The binder covered a surface of a bacterial DUF488 domain-containing protein where loops and neighboring helices presented leucine, proline and tryptophan side chains among several positively charged arginines. The binder was a miniprotein of 91 residues, and each mutant was made from the best design so far. All structures were computer models of the two proteins together, and all binding outcomes were predicted from them rather than measured.

Target sequence: MGTIAVKRVYEPPAEGDGVRILVDRLWPRGLSKERAKVDLWLKDIAPSPDLRRRYCQPRGGWAPDKWDEFKQAYFAELEEKQELVSEILKHASSSCVTLLFAAKSEGLNNAVALKEYLEGRGGAGQEEGG

Starting binder sequence: GQEEEGSAPLTAQELRELIEAYKLDMAEFLLEKGLRSPAAYRAAIREYMKYMRQLLKYTPGMTASNAARVTRELYAFGMSFMREELRRMRQ

The predicted pose of the binder on its target:
């Protein structure tokens, strides 16, 4: 299984990025398709507008004290989007995948949460309890 | 080029969700600027509308009819947002 990385979409593309997947609902402001080098835009895997409204501060960003709540709610949404989850895991099975996001917070964003979800399903912690 | 995928038009629900996402993004954009006058708001709204039109060009399943609708709804939202914010500031 290849590596799943996260990277801000405004950072320059690099050869080591592998399959570049944009996981935001909106296309990045000020960035043309040519310059972005996005291989796949999975806009529907992004958190719903309701989740963003509920957990994003009015002036943007995720509140650190709400991060765990956001992740659990977002993971619940991902359980209903397994077709999209499987599509990313399929790419990761044969190459590196880089999840792209526009948010300024590099540690607290939807791509980081999505990576965490995918890594929990891609091999880690899949042992039977018994 | 991925012109072979062919994009079905957005469903009514997908379009509604996209419009709501744009409204949230626009509100954040406007609030970050700390605007205090109608002229400043109108200039910022025009700036956002340019950005949004670019985004619509890249959105799979976006038809000309739906793009026109999104444009109208976002402009109306921006103007309403301006009026409410300026009213609040006068208190």
């Amino acid at each position: 299984m290849g590596t799943i990385a996260v990277k801000r979409v405004y950072e320059p593309p690099a050869e080591g990025d592998g399959v570049r997947i944009l996981v935001d609902r909106l296309w990045p402001r000020g960035l043309s398709k040519e310059r972005a080098k996005v291989d796949l835009w999975l806009k529907d895997i992004a958190p719903s507008p309701d989740l963003r409204r509920r957990y994003c501060q009015p002036r943007g960003g995720w509140a650190p004290d709400k991060w765990d709540e956001f992740k659990q709610a977002y993971f619940a949404e991902l359980e209903e989007k397994q077709e999209l989850v499987s599509e990313i895991l399929k790419h990761a099975s044969s190459s590196c995948v880089t999840l792209l996001f526009a948010a300024k917070s590099e540690g607290l964003n939807n791509a980081v949460a999505l990576k965490e979800y995918l890594e929990g399903r891609g091999g880690a912690g899949q042992e039977e309890g018994g | 080029g991925q012109e072979e995928e062919g994009s079905a038009p957005l469903t009514a629900q997908e379009l509604r969700e996209l419009i709501e996402a744009y409204k949230l993004d626009m509100a954040e954009f406007l609030l970050e600027k700390g605007l205090r006058s109608p002229a400043a708001y109108r200039a910022a709204i025009r700036e956002y509308m340019k950005y949004m039109r670019q985004l619509l060009k890249y959105t799979p399943g976006m038809t000309a009819s739906n793009a026109a609708r999104v444009t109208r709804e976002l402009y109306a939202f921006g103007m309403s947002f301006m009026r409410e914010e300026l009213r609040r500031m006068r208190q």

On the binder's first helix, Ala21, Tyr22 and Asp25 lay against target Leu26, while Glu17, Glu20 and Leu24 met target Pro49. Binder Glu20, Asp25 and Glu28 formed salt bridges with target Arg53, Arg29 and Arg52, respectively. The second helix and the loop after it reached target Trp27, Arg29, Ser32, Lys33 and Trp41.

The first mutant changed glutamate 17 to arginine and glutamate 32 to aspartate, both in the first helix, and predicted affinity decreased. Glu17 had rested on target Pro49, while Glu32 had only grazed target Arg59. The mutant could not be placed reliably. Added positive charge may have suited this arginine-rich surface poorly, but the two mutations were not separated.

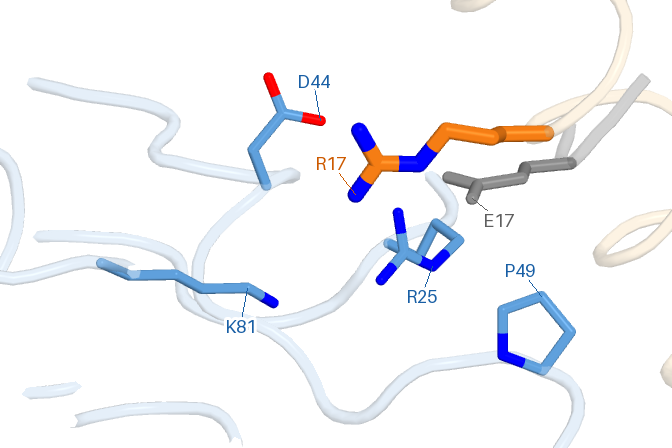
Glutamate 17 to arginine near target Arg25, Asp44 and Pro49, with the old side chain in gray, the new one in orange and target residues in blue. Only one of the repeated predictions is pictured each time, with dashes for its possible hydrogen bonds; some don't hold up in repeat predictions, and the text doesn't count them.

Changing glutamate 14 to asparagine and glutamate 28 to tryptophan in the same helix lowered predicted affinity. The pair removed a negative charge near target Asp44, but also the carboxylate that had paired with target Arg52. No dependable pose emerged, so the bulk of tryptophan was only one possible cause.

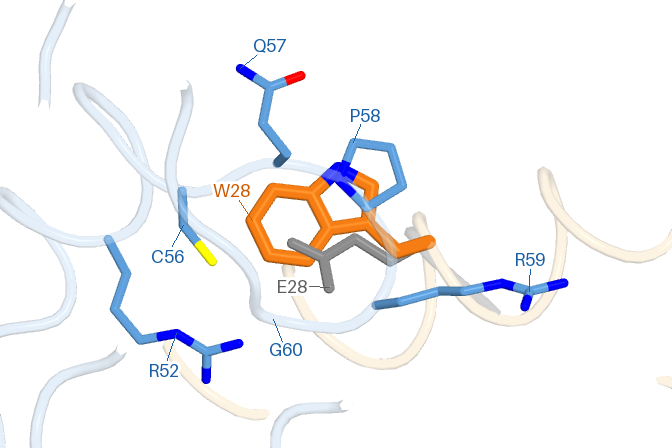
Glutamate 28 to tryptophan near target Arg52, Pro58, Arg59 and Gly60.

When glutamate 17 was mutated to lysine alone, predicted affinity decreased. The original side chain had touched target Pro49, and the mutant's contacts were uncertain. Together with the arginine mutant, this suggested that a long, positively charged side chain was unfavorable here.

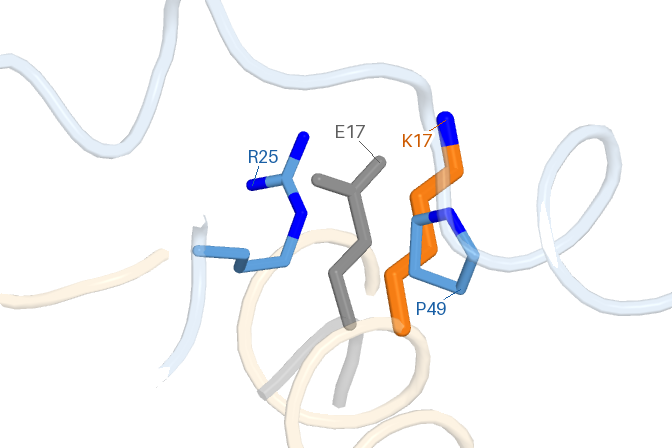
Glutamate 17 to lysine beside target Arg25 and Pro49.

A mutant combining aspartate 25 to glutamate with tyrosine 58 to arginine showed decreased predicted affinity. Asp25 had bridged to target Arg29, and Tyr58, on the second helix, had lain against target Trp27, Ser32 and Lys33. A longer acid or the loss of the ring could have disturbed these contacts, but the model was too uncertain to show which.

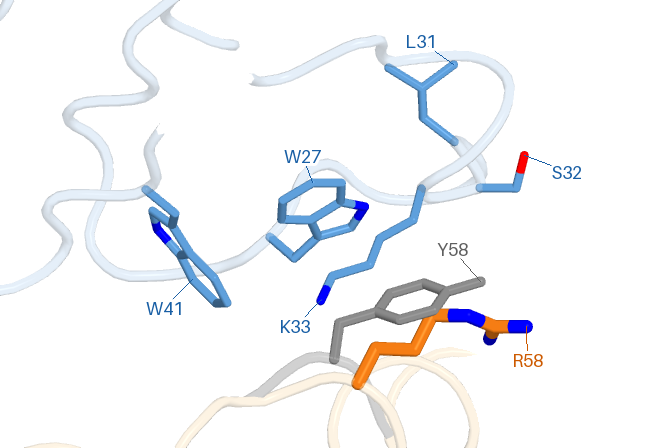
Tyrosine 58 to arginine, superimposed on the earlier design's pose, near target Trp27, Ser32 and Lys33.

Mutating tyrosine 51 to arginine in the second helix reduced predicted affinity. The tyrosine had packed against target Arg29, a contact well suited to an aromatic ring. Facing one arginine with another plausibly caused repulsion, although no reliable pose was available to confirm it.

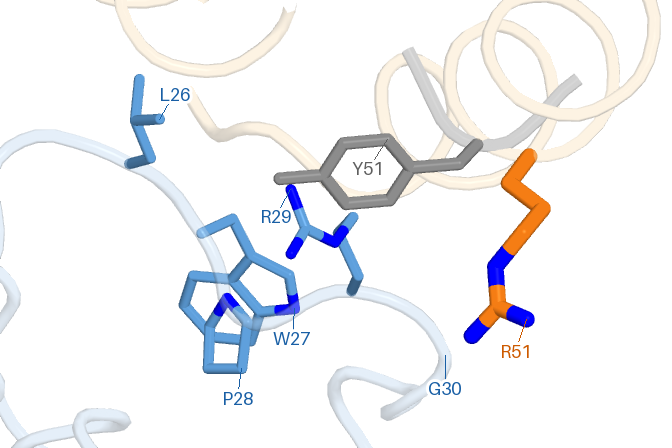
Tyrosine 51 to arginine beside target Trp27, Pro28, Arg29 and Gly30.

With glutamate 14 changed to aspartate, predicted affinity decreased. Glu14 had sat near the like charge of target Asp44, and the mutation shortened the side chain while keeping it acidic. The mutant's placement was unresolved, and the contacts did not explain the loss.

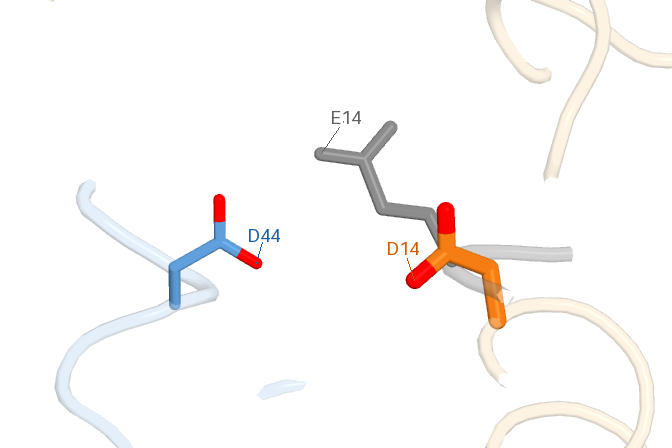
Glutamate 14 to aspartate near target Asp44.

The mutation of tyrosine 51 to lysine decreased predicted affinity. Like arginine, lysine replaced the ring beside target Arg29 with a flexible cation and left the complex poorly defined. Lost aromatic packing, charge repulsion or both could have accounted for the two results.

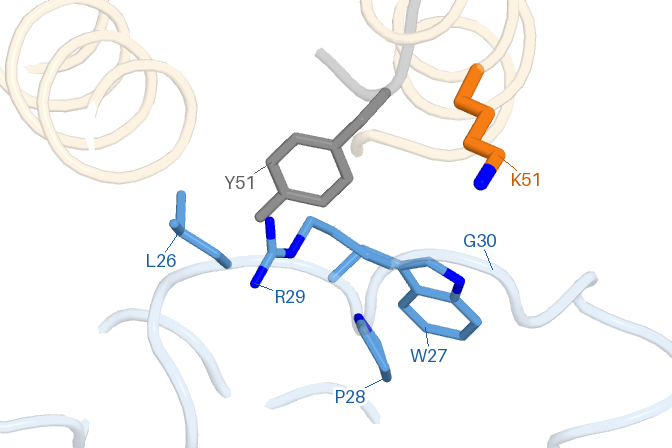
Tyrosine 51 to lysine beside target Trp27, Pro28, Arg29 and Gly30.

In the loop after the second helix, proline 60 to leucine left predicted affinity about the same. Both nonpolar residues contacted target Trp41. Binder Thr59 gained a contact with target Trp27, whereas Leu24 left target Pro49 and Tyr58 left target Trp27 and Lys33. These shifts may have offset one another, and proline was retained.

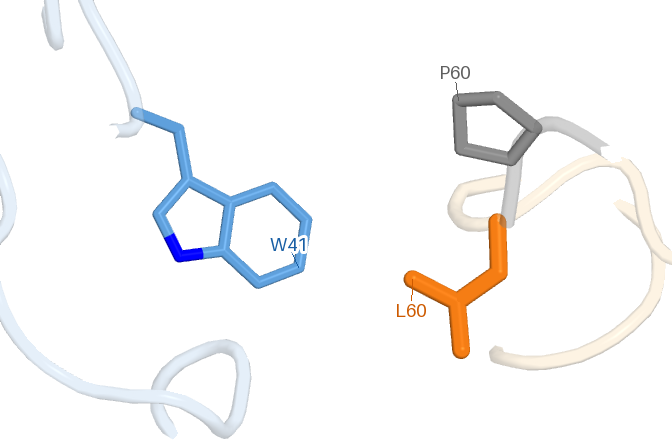
Proline 60 to leucine beside target Trp41, with the old binder superimposed on the new pose.

Leucine 24 to aspartate and phenylalanine 29 to arginine, made together in the first helix, lowered predicted affinity. Leu24 had covered target Pro49 and Arg53, and binder Phe29 had leaned on target Arg29. The mutant had no well-defined binding position. Both mutations put a charge in place of a hydrophobic contact, so either could have been responsible.

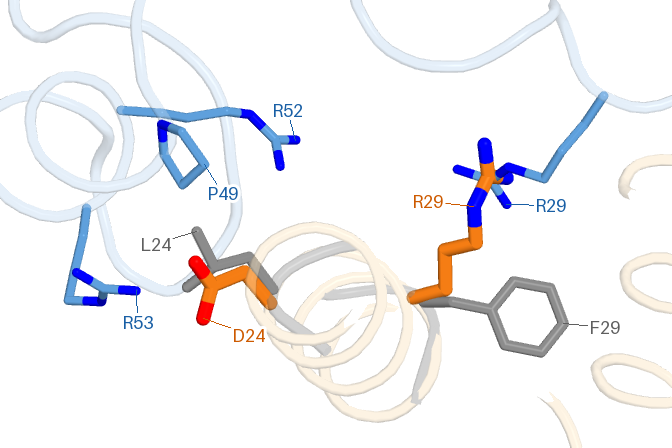
Leucine 24 to aspartate and phenylalanine 29 to arginine, overlaid on the earlier design's pose, with target Arg29, Pro49, Arg52 and Arg53.

For glutamate 20 to tryptophan paired with alanine 21 to phenylalanine, predicted affinity decreased. Glu20 had touched target Pro49 and formed a salt bridge with target Arg53, while the small Ala21 had fitted against target Leu26. The large rings removed that charge pair and might have crowded the interface, though their placement remained uncertain.

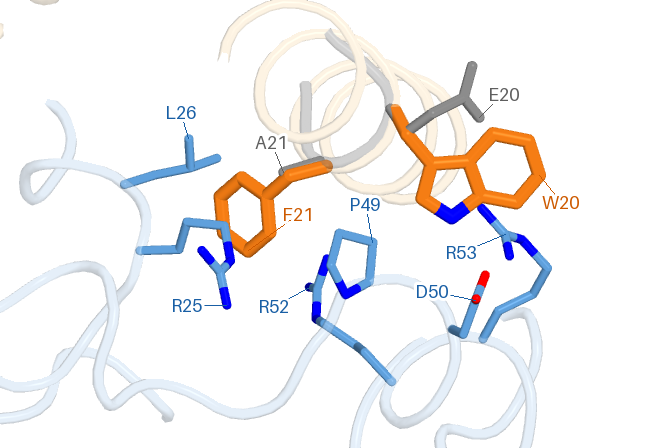
Glutamate 20 to tryptophan and alanine 21 to phenylalanine, overlaid on the earlier design's pose, with target Arg25, Leu26, Pro49 and Arg53.

When glutamate 17 was mutated to aspartate, predicted affinity increased. Asp17 kept the contact with target Pro49 and added one with target Arg25, although binder Leu24 lost touch with target Arg53. No salt bridge was seen at Asp17, but a short acid beside an arginine offered a plausible explanation, consistent with the decreases for lysine and arginine here. This mutant became the best design so far.

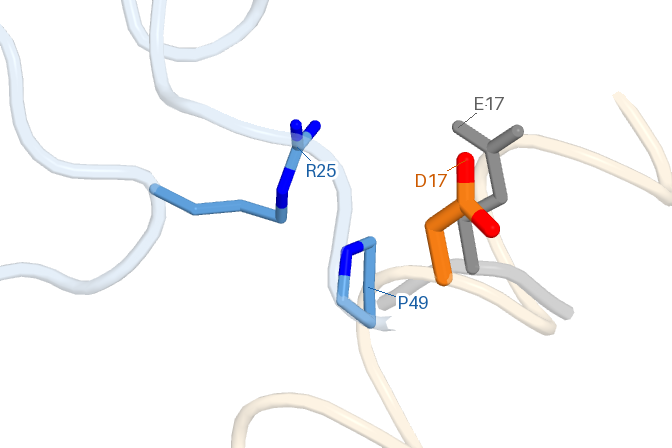
Glutamate 17 to aspartate beside target Arg25 and Pro49.

On that background, glycine 1 to asparagine together with leucine 55 to glycine produced a large increase in predicted affinity. Neither residue at position 1 made a lasting contact with the target. Leu55, in the second helix, had pressed against target Trp27 and Arg29, whereas Gly55 only brushed target Trp27 and Trp41. New contacts appeared between binder Glu28 and target Gly60, binder Tyr51 and target Gly30, and binder Thr59 and target Lys43, while binder Leu31 parted from target Arg59. Removing the leucine may have let the surrounding surfaces settle closer, but neither mutation was tested alone. Both were carried forward with Asp17.

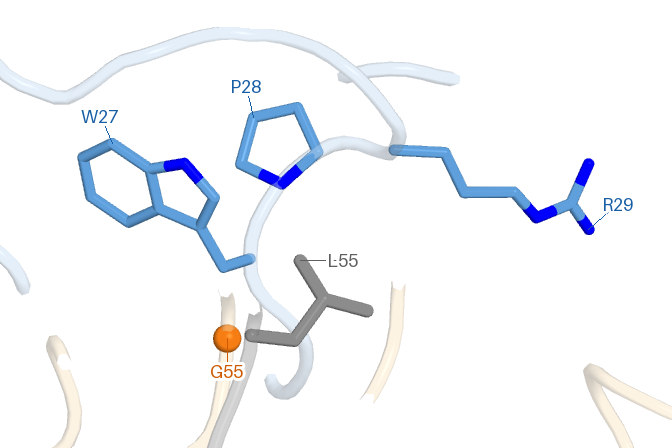
Leucine 55 to glycine beside target Trp27, Pro28 and Arg29.

Changing leucine 31 to tyrosine in the first helix made little difference to predicted affinity. The ring kept the leucine's contact with target Pro58 and also reached target Arg59. The added contact brought no evident benefit, and the binder kept Leu31.

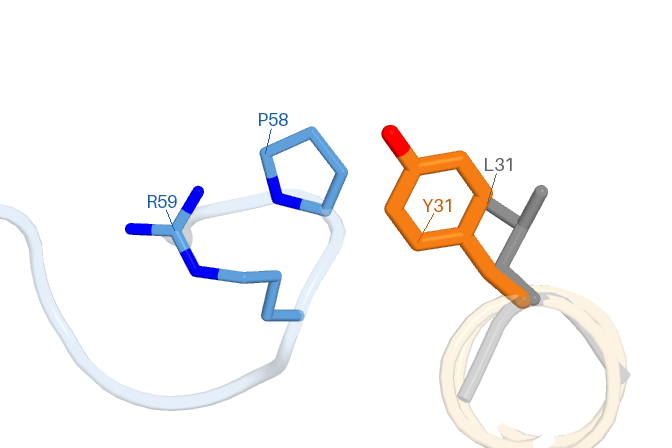
Leucine 31 to tyrosine beside target Pro58 and Arg59.

Glutamate 14 to aspartate was repeated in the best design so far, and predicted affinity was essentially unchanged. Either acid lay close to target Asp44, and binder Glu20 gained packing against target Arg53. Since the same mutation had been unfavorable in the starting design, its effect appeared to depend on the rest of the interface. It was not adopted.

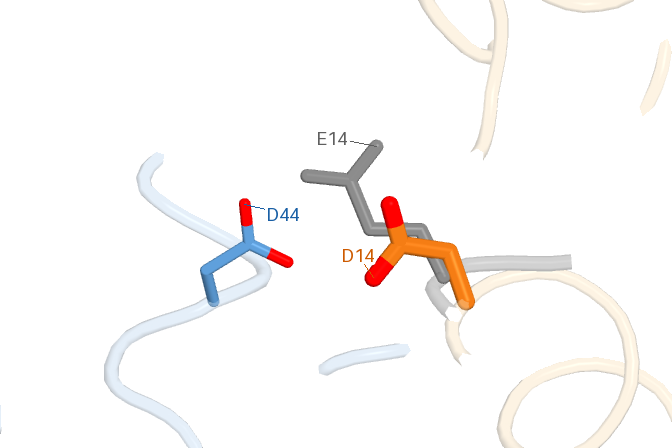
Glutamate 14 to aspartate near target Asp44.

In the second helix, tyrosine 51 to serine combined with tyrosine 58 to histidine decreased predicted affinity. Ser51 still touched target Arg29 and exchanged packing on target Gly30 for a hydrogen bond to its backbone. His58 stayed against target Trp27 and Lys33, but lost the contact with target Ser32 and the hydrogen bond to the Lys33 backbone. The new bond apparently did not make up for what the larger tyrosines had supplied, though each position's share was unknown.

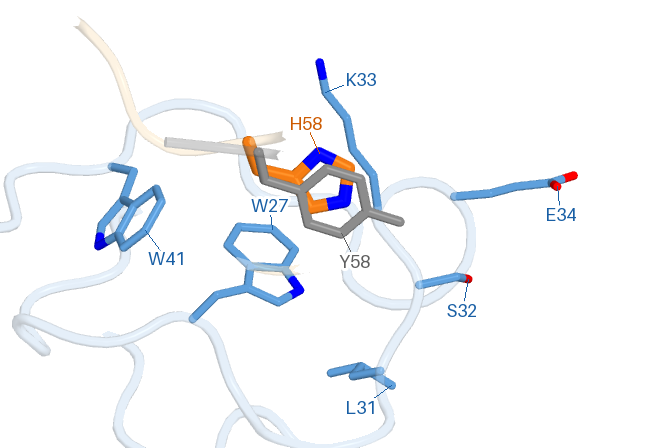
Tyrosine 58 to histidine among target Trp27, Ser32, Lys33 and Trp41.

After the mutation of glutamate 28 to glutamine, predicted affinity held roughly steady. The amide replaced the salt bridge to target Arg52 with a hydrogen bond and still lay against target Arg59 and Gly60, although the hydrogen bond to the Gly60 backbone disappeared. Size and polarity therefore seemed to matter more here than charge. Glu28 remained in the design.

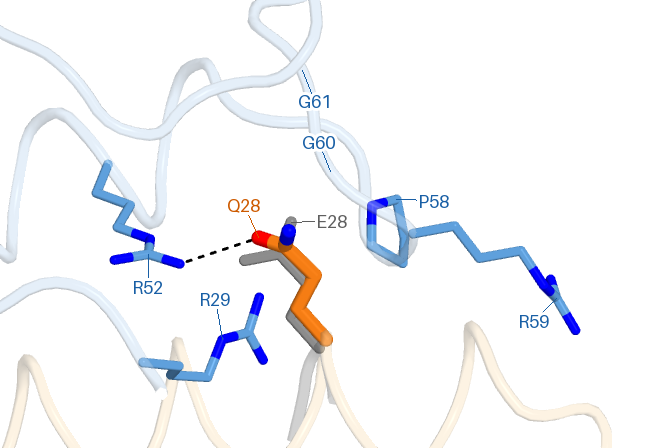
Glutamate 28 to glutamine near target Arg52, Arg59 and Gly60.

A mutant carrying tyrosine 22 to aspartate and proline 60 to isoleucine showed a large decrease in predicted affinity. Tyr22 had rested against target Leu26 and Pro60 against target Trp41, and no credible pose remained. Because leucine had been tolerated at position 60, a charge beside the hydrophobic Leu26 was the likelier cause. However, isoleucine has a different shape and was not tested alone.

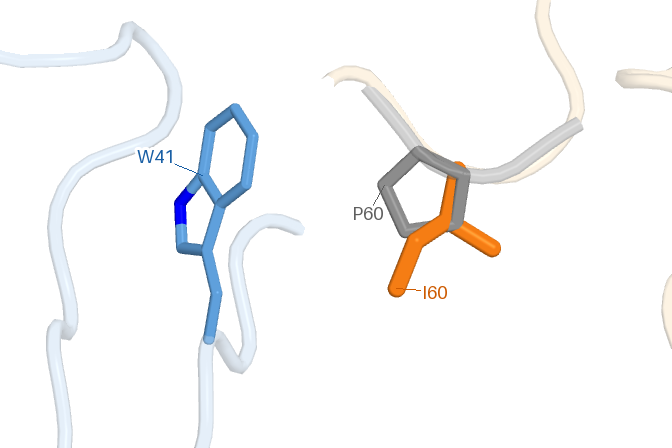
Proline 60 to isoleucine, superimposed on the earlier design's pose, beside target Trp41.

Pairing glutamate 5 to aspartate with glutamate 28 to glutamine gave no appreciable change in predicted affinity. Position 5, in the binder's opening loop, had no stable target contact before or after. Gln28 again formed a hydrogen bond with target Arg52 and touched target Arg59 and Gly60. Binder Glu20 gained packing on target Arg53, and binder Glu32 lost a salt bridge to target Lys104, suggesting that this bridge was dispensable. Neither mutation was kept.

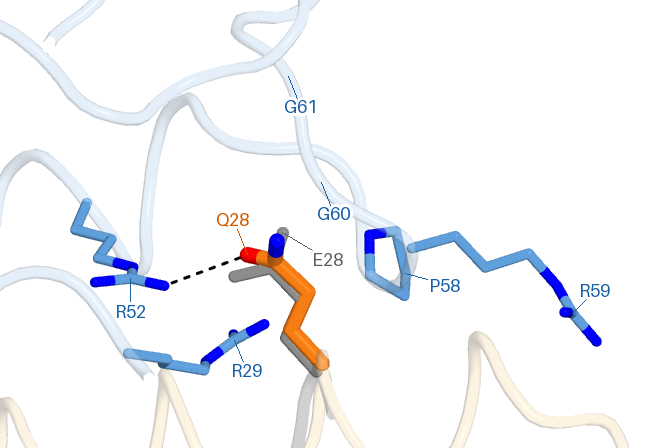
Glutamate 28 to glutamine with target Arg52, Pro58, Arg59 and Gly60.

With aspartate 25 mutated to tryptophan, predicted affinity decreased sharply. The indole contacted target Leu26 and Arg29, but could not reproduce the aspartate's salt bridge to that arginine. Aromatic bulk appeared to be a poor substitute for a compact acid here.

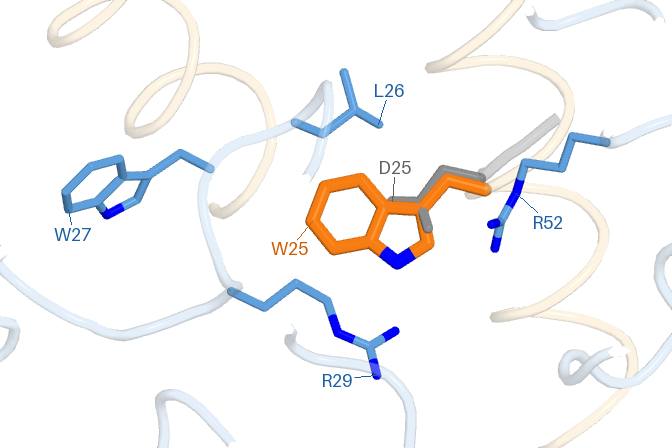
Aspartate 25 to tryptophan among target Leu26, Trp27, Arg29 and Arg52.

The best design overall carried glycine 1 to asparagine, glutamate 17 to aspartate and leucine 55 to glycine. Its predicted affinity was far higher than that of the starting binder, and its interface was modeled with confidence.

Final binder sequence: NQEEEGSAPLTAQELRDLIEAYKLDMAEFLLEKGLRSPAAYRAAIREYMKYMRQGLKYTPGMTASNAARVTRELYAFGMSFMREELRRMRQ

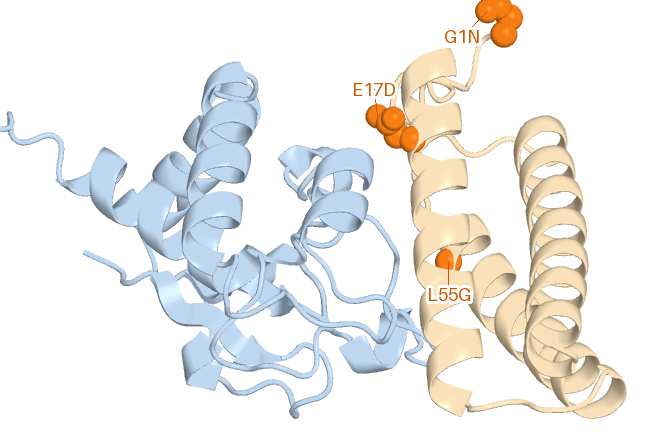
The whole final complex, with the target in pale blue, the binder in pale orange and the side chains that differ from the start as orange spheres.

Taken together, the predictions favored a binder whose first helix offered acids to the target's arginines: aspartate at 17 beside Arg25, aspartate at 25 paired with Arg29, and glutamate at 20 paired with Arg53. Either glutamate or glutamine at 28 suited target Arg52. They also favored keeping Ala21 and Tyr22 against target Leu26, Leu24 against target Pro49, aromatic rings at 29 and 51 against target Arg29, and Tyr58 against target Trp27 and Lys33. Position 60 accepted proline or leucine beside target Trp41, and position 55 probably benefited from minimal bulk. The evidence for positions 20, 21, 22, 24, 29, 55 and 58 came only from double mutants and was less certain. The predictions most directly disfavored positive charge at 17 or 51 and tryptophan at 25, and more tentatively disfavored charges in place of hydrophobic contacts and large rings at 20, 21 or 28.